# Binding an exposed strand edge of an Anaerolineae ATP-binding protein

The target was an ATP-binding protein from Anaerolineae. Its binding site combined an exposed β-strand, bearing several charged side chains, with a neighbouring, largely hydrophobic surface of helices and loops.

Target sequence: MKEAKYSADFNNLDAIRDFVGEAAEEAGFSGREMYSVQLAADEACSNIIEHAYEDIPNGEIEIACKVETGQITIIIHDHGKEFDITQVRKPNLSRDLSEREVGGLGVYLIHQLMDEVRFSSSKKNGNTLTMIKRKSGAL

Starting minibinder, 68 residues: MEFVELKLTFRMPDSPRRKRQYIELPLEDVEAHFGTDGAAEKFARFWVPAFEAMGFIVLDATPRVFRR

A model of the two together, with the target as the first chain:
């Protein structure tokens, strides 16, 4: 398992994409599939910076990549604002796909790119997003 | 501590490919919003329309309570 930590800063997105891209390549992804993994991680981390760490300085994002033949698992952890179910709103159905999110989970866009997503949130343990992509033969 | 895990199985309208979303929150937080009676089931019923509003076709929504 490959692990890295980043400050919750948009200036770190390039490094995050490179880290995830290297792990995806080791799992056997290339081309559009590798780019999809990078874009999903970029979207997930952007949501953490913008929403989970809104008005919270010195936030960190912890990323772990589990590399298996034909499968990559990306685990992204933060200690930002806990998920509040009362703030879940109807998604915006405009042409801007980034605005089709429910409760800041990144569900719509990330599921266009990844196969399985797990989200957990609690005050004690923080927020964890797990994303899995499988090559077609690994289904 | 007890948690609620919701497993949503769904697809996009133009694809037969099944997608899965898991959502896990502390039971006490779910109960704070929905009450203690049938909290896990109410949690599931909350998320199904939210996913449908995004344009997904929900195939299954299975809540469970577990201890961690």

All structures here were modelled, and all effects on binding were computed from them rather than measured.

In the starting model, the binder's second strand paired with the target's strand, R20, Y22 and E24 making backbone hydrogen bonds to V117, F119 and S121. The binder's two helices covered target F83, I85, V88 and V107, while its F10, M12 and F56 gathered around target H111. Throughout, residues numbered up to 68 belong to the binder, and higher numbers to the target. Each variant was made from the running best, initially the starting design.

## The paired strand and its neighbours

The first variant was L25Q+H33N. L25, on the second strand, had rested against target F83 and S121, and H33, on the first helix, against I85 and T86. Predicted binding was weaker than in the running best. Q25 hydrogen-bonded to E82 and the backbone of F83, but N33 lost T86, and E24 lost its salt bridge to R118. The new polar bonds probably did not repay the lost packing and charge pairing.

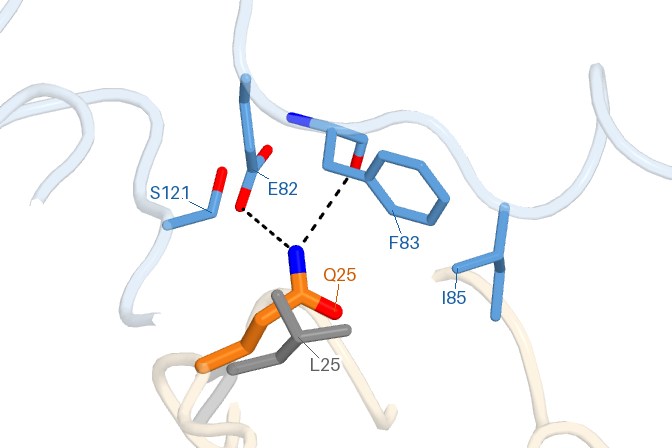
L25Q beside target E82, F83, I85 and S121, with the old side chain gray, the new one orange and target residues blue. These views use one predicted model apiece and draw its polar contacts as dashes; a bond that most other predictions lack is treated as absent in the text.

Q21L+E24Q changed two polar residues on the same strand. Q21 had hydrogen-bonded to H111 and the backbone of V117, and E24 had formed a salt bridge with R118. Computed affinity fell sharply. L21 still touched H111 and V117, and Q24 kept the strand pairing, but those side-chain bonds were gone, as was the bridge from binder E5 to R118. Backbone pairing apparently needed polar support, though the two mutations could not be separated.

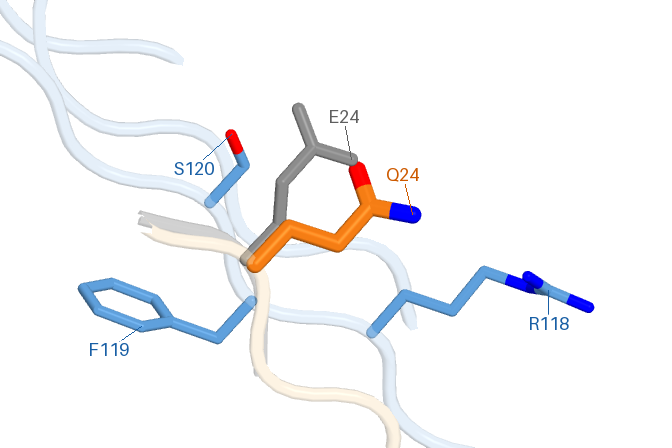
E24Q with target R118, F119 and S120.

Y22H replaced a tyrosine that lay across target E116 and R118 while its backbone paired with V117 and F119. The binder came out far looser in the prediction. H22 kept the backbone bonds and the R118 contact but no longer reached E116, and the E5 salt bridge disappeared. Tyrosine's larger ring may cover the aliphatic stems of these charged target residues better.

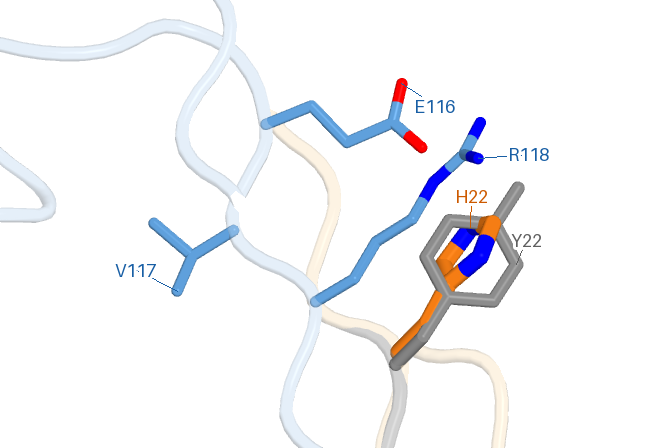
Y22H with target E116, V117 and R118.

E5P+K19I altered both strands. E5 had paired with R118, while K19 had leaned on H111 and hydrogen-bonded to the backbones of H111 and M114. With these mutations, the binder was expected to bind far less strongly. The complex could not be modelled reliably, so any explanation rests on chemistry: proline can disrupt a strand, and isoleucine's side chain cannot donate lysine's hydrogen bonds.

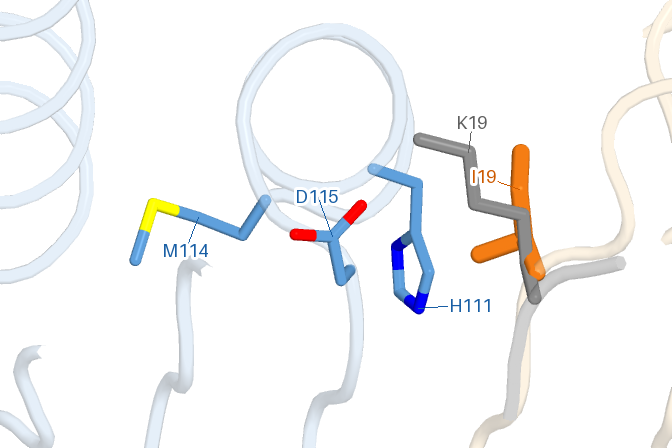
K19I with target H111, M114 and D115.

Y22K+H33V exchanged the ring lying over E116 and R118 and the histidine beside I85 and T86. The prediction was for a much worse binder. Its placement on the target was again uncertain. Lysine would remove the aromatic surface and put a positive charge near R118, although H33V may also have contributed.

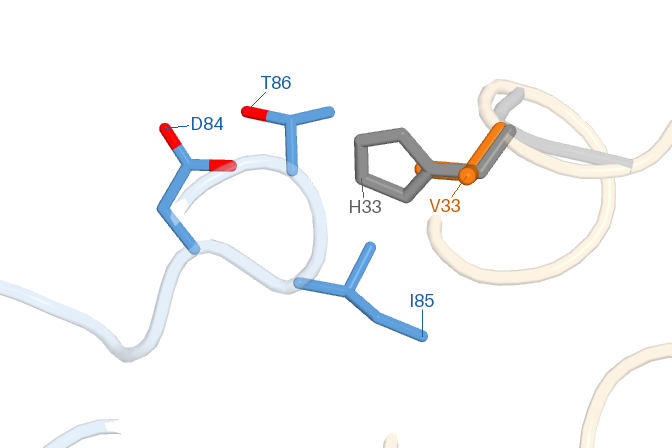
H33V laid onto the earlier design's pose, with target D84, I85 and T86.

I23L changed a strand residue that only grazed target F119. In this variant, the modelled association was weaker than in the running best. L23 also just brushed F119; K19 and R20 gained bonds to D115, while M54 lost V107. These contacts did not clearly explain the result, though β-branched isoleucine generally suits a strand better than leucine.

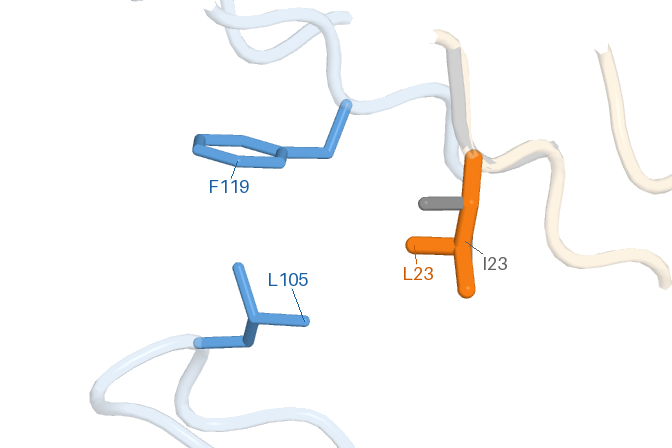
I23L with target L105 and F119.

## The surface around target F83 and I85, and the adjoining strand

F43I replaced a phenylalanine on the second helix that sat against target I85. Predicted affinity dropped steeply. I43 still touched I85, so the contacts offered no explanation. The ring may have filled the space more completely or supported the binder's own core.

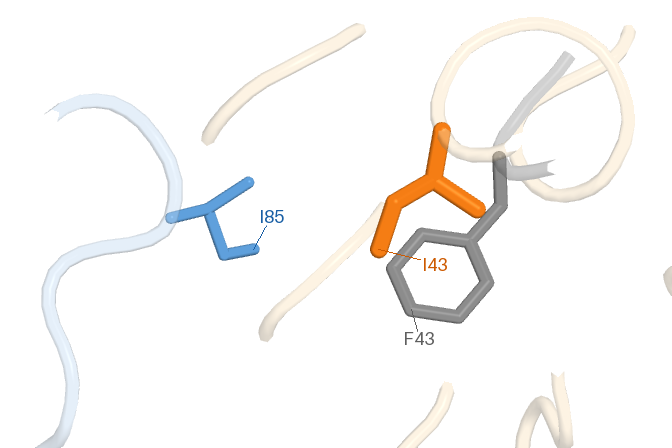
F43I with target I85.

Y22H+L25R changed the tyrosine over E116 and R118 together with the leucine against F83 and S121. The computed complex was far looser than the running best. Yet H22 touched both E116 and R118 and hydrogen-bonded to E116, while R25 bridged to E82 and bonded to the backbones of F83 and S121. Added polar bonds seemed a poor substitute for the original packing, and restoring contact with E116 was not enough in this pair.

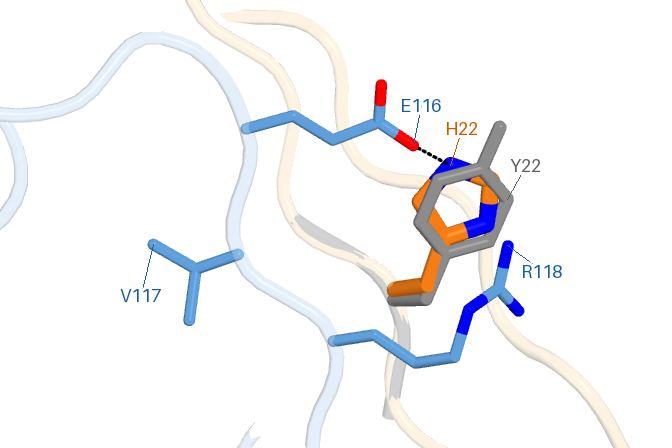
The Y22H mutation of Y22H+L25R, with target E116, V117 and R118.

E5Q+F46H neutralized a partner of R118 and replaced a second-helix ring that covered I85 and V88. Bearing both, the binder was predicted to bind less strongly. Q5 scarcely reached R118, and H46 kept V88 but traded its packing against I85 for a hydrogen bond to that residue's backbone. Either the lost charge pair or the more polar ring on a hydrophobic patch could have been responsible.

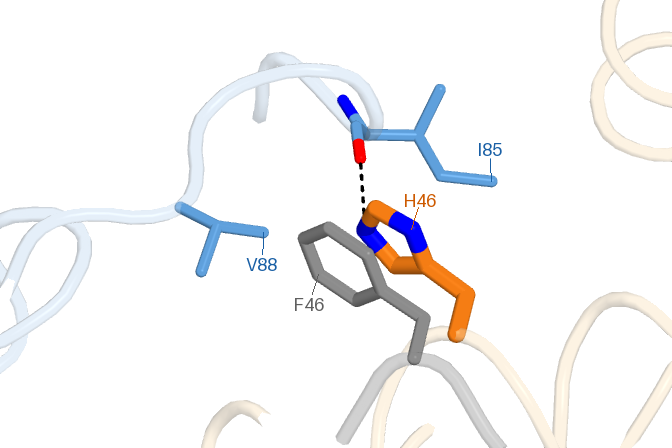
F46H with target I85 and V88.

## The flanks at target H111 and E82

M12F changed a loop methionine that touched H111 and Q112 on a target helix. This was predicted to be a better binder, and it became the running best. F12 kept both contacts and also reached Y108. A broad, rigid ring probably suited the surface formed by Y108 and H111 better than a flexible chain did.

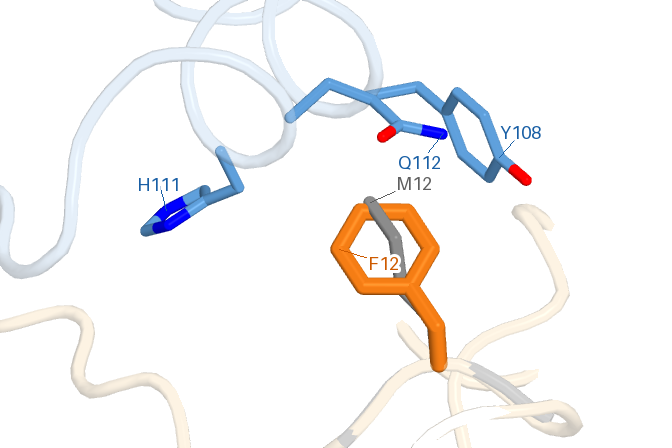
M12F with target Y108, H111 and Q112.

D29N+P49G was made on the M12F design. D29, on the first helix, had sat close to the like charge of E82, while P49, on the second, had no consistent target contact. Modelled binding was stronger, and both mutations were carried forward. N29 hydrogen-bonded to E82 and A53 reached P91, although W47 lost V88. Relief of repulsion was a plausible cause, but removing proline may also have let the helix settle differently, and neither mutation was tried alone.

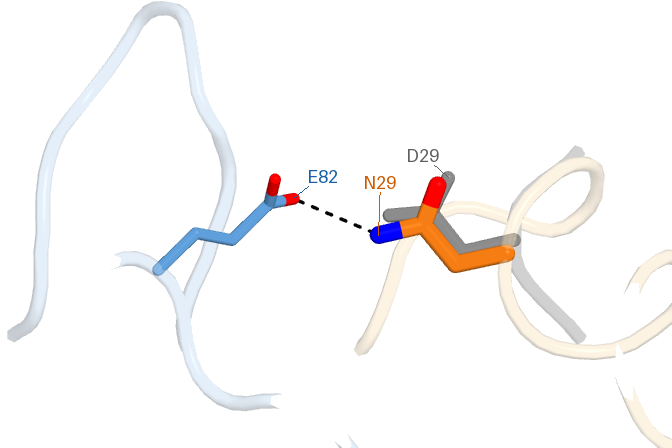
D29N with target E82.

## Side chains along the strand edge

R17A+Q21E changed the loop arginine that paired with D115 and the glutamine that contacted H111 and V117. Expected affinity fell a long way. A17 made no lasting contact, whereas E21 still bonded to H111 and touched V117. Binder W47 and M54 also lost contacts they had by then made with V102. Both the missing salt bridge and a new charge beside hydrophobic V117 could have been costly.

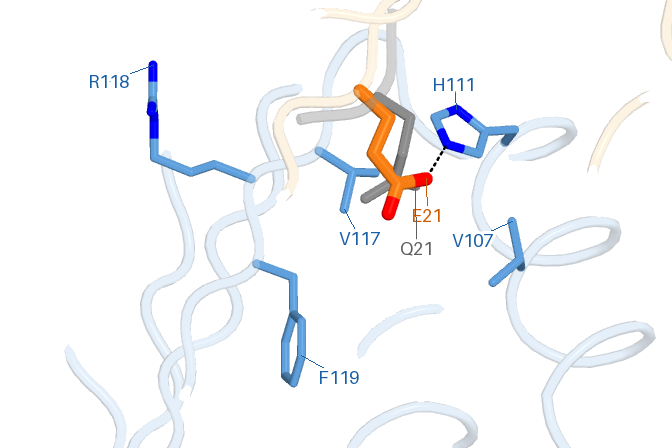
Q21E with target V107, H111, V117, R118 and F119.

Y22W+L25E enlarged the ring over E116 and R118 and put an acid in place of the leucine against F83 and S121. The variant was computed to be much looser than the running best. No dependable binding geometry emerged. Tryptophan may have fitted poorly, and glutamate would have brought a charge near both hydrophobic F83 and acidic E82.

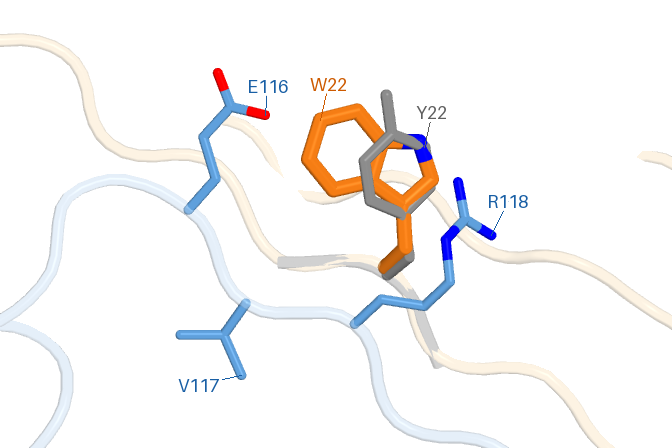
Y22W with target E116, V117 and R118.

E24R+L25Y reversed the charge that paired with R118 and enlarged the residue against F83 and S121. With this pair, the binder was predicted to hold the target far more weakly. The model gave no trustworthy arrangement to inspect. Repulsion between R24 and R118 was a likely cause, perhaps compounded by the bulk of Y25.

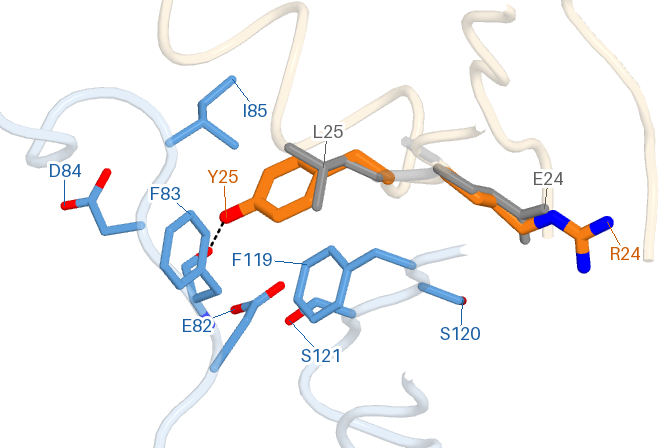
E24R and L25Y with target E82, F83, D84, I85, F119, S120 and S121.

R20K changed an arginine that lay against E116 and paired through its backbone with V117. The change was predicted to be about neutral and was not kept. K20 preserved both interactions, though M54 lost a contact with R100. Either long, basic side chain seemed to serve here.

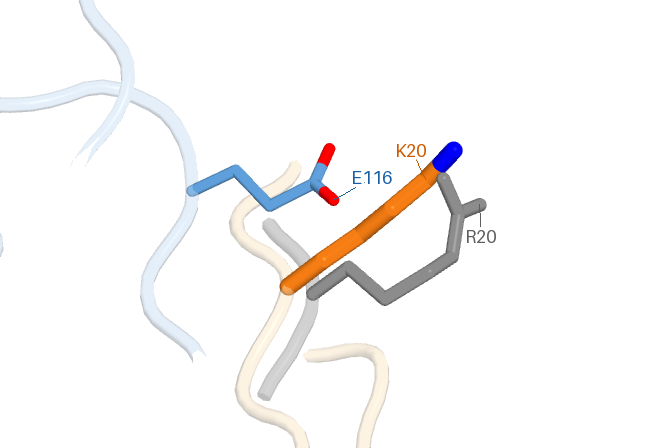
R20K with target E116.

## The two strands and the second helix

F10V+Y22W shrank a first-strand residue touching H111 and enlarged the ring over E116 and R118. Binding in this variant was computed to be far weaker than in the running best. V10 lost its hold on H111, as did F12. W22 kept the strand pairing and R118 but lost E116, and the E5 salt bridge broke. Both regions were disturbed, so either mutation could have accounted for the loss.

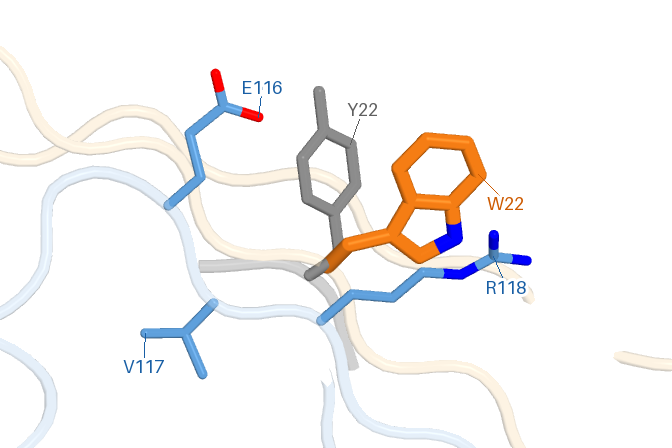
The Y22W mutation of F10V+Y22W, with target E116, V117 and R118.

F10L+A50V changed the same phenylalanine at H111 and a second-helix alanine that touched V102. Predicted affinity rose, and the variant became the running best. L10 retained H111, unlike the shorter valine, and V50 stayed against V102. W47 regained V88, K19 settled against H111, and R20 added a backbone bond to D115. V50 may have filled the space beside V102 better, but the gain could only be assigned to the pair.

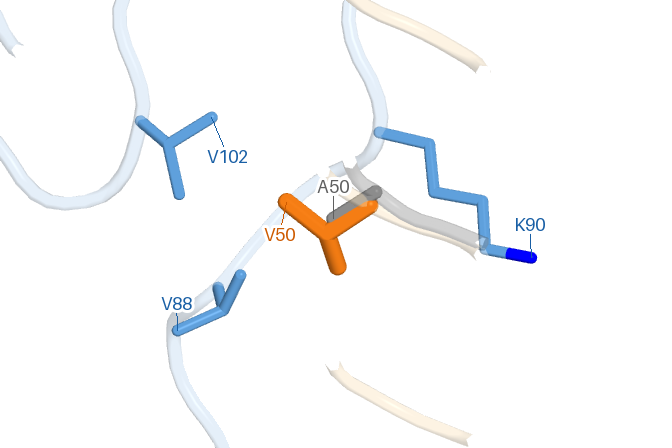
A50V with target V88, K90 and V102.

F3L+L25N replaced a first-strand phenylalanine that skimmed S122 and N125, along with the leucine against F83 and S121. The modelled binder was far looser than the running best. L3 had no persistent contact, and N25 hydrogen-bonded to the backbone of S121 but left F83, while E24 gained a bond to S120. Lost hydrophobic packing at position 25 was again a plausible cause, although F3 may have mattered to the binder's fold.

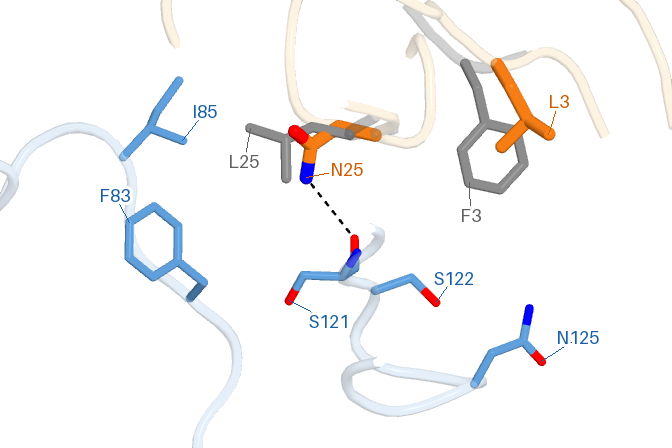
L25N and F3L with target F83, I85, S121, S122 and N125.

## The interface as a whole

The best design overall was F10L+M12F+D29N+P49G+A50V. It was predicted to bind far better than the starting design, and its interface was modelled with confidence.

Final sequence: MEFVELKLTLRFPDSPRRKRQYIELPLENVEAHFGTDGAAEKFARFWVGVFEAMGFIVLDATPRVFRR

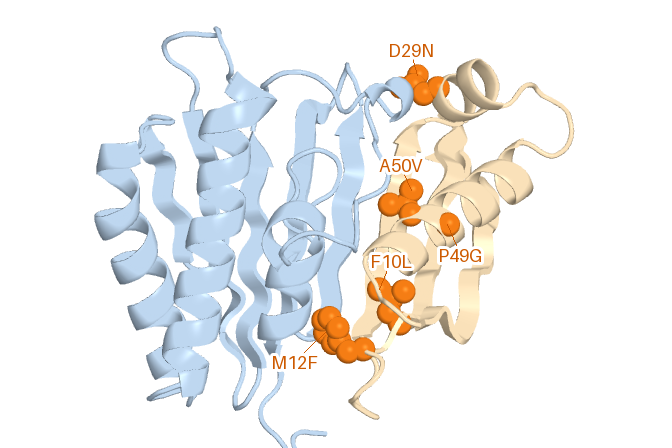
The final complex, with the target pale blue, the binder pale orange and the side chains that differ from the start as orange spheres.

The predictions favored a binder strand paired with the target from D115 to S121 and supported by complementary side chains: acidic E5 and E24 at R118, basic R17 and K19 at D115, and neutral, polar Q21 at H111. They favored tyrosine at 22 and isoleucine at 23, each supported by a single-mutation comparison, while position 20 accepted arginine or lysine. Leucine appeared to suit position 25 against F83, though every replacement there came with a second mutation.

Beside the strand, the predictions favored hydrophobic cover, most clearly phenylalanine at 12 against Y108 and H111 and at 43 against I85. The best design also placed F46 and W47 over V88, L10 against H111, V50 against V102 and neutral N29 beside E82, with glycine replacing proline at 49, although none of these contributions was isolated.

The predictions argued against trading hydrophobic packing for extra hydrogen bonds, removing the charged partners of R118 and D115, and placing like charges near R118 or E82. Even conservative-looking mutations at binder positions 22, 23 and 43 lowered predicted binding while leaving most contacts in place.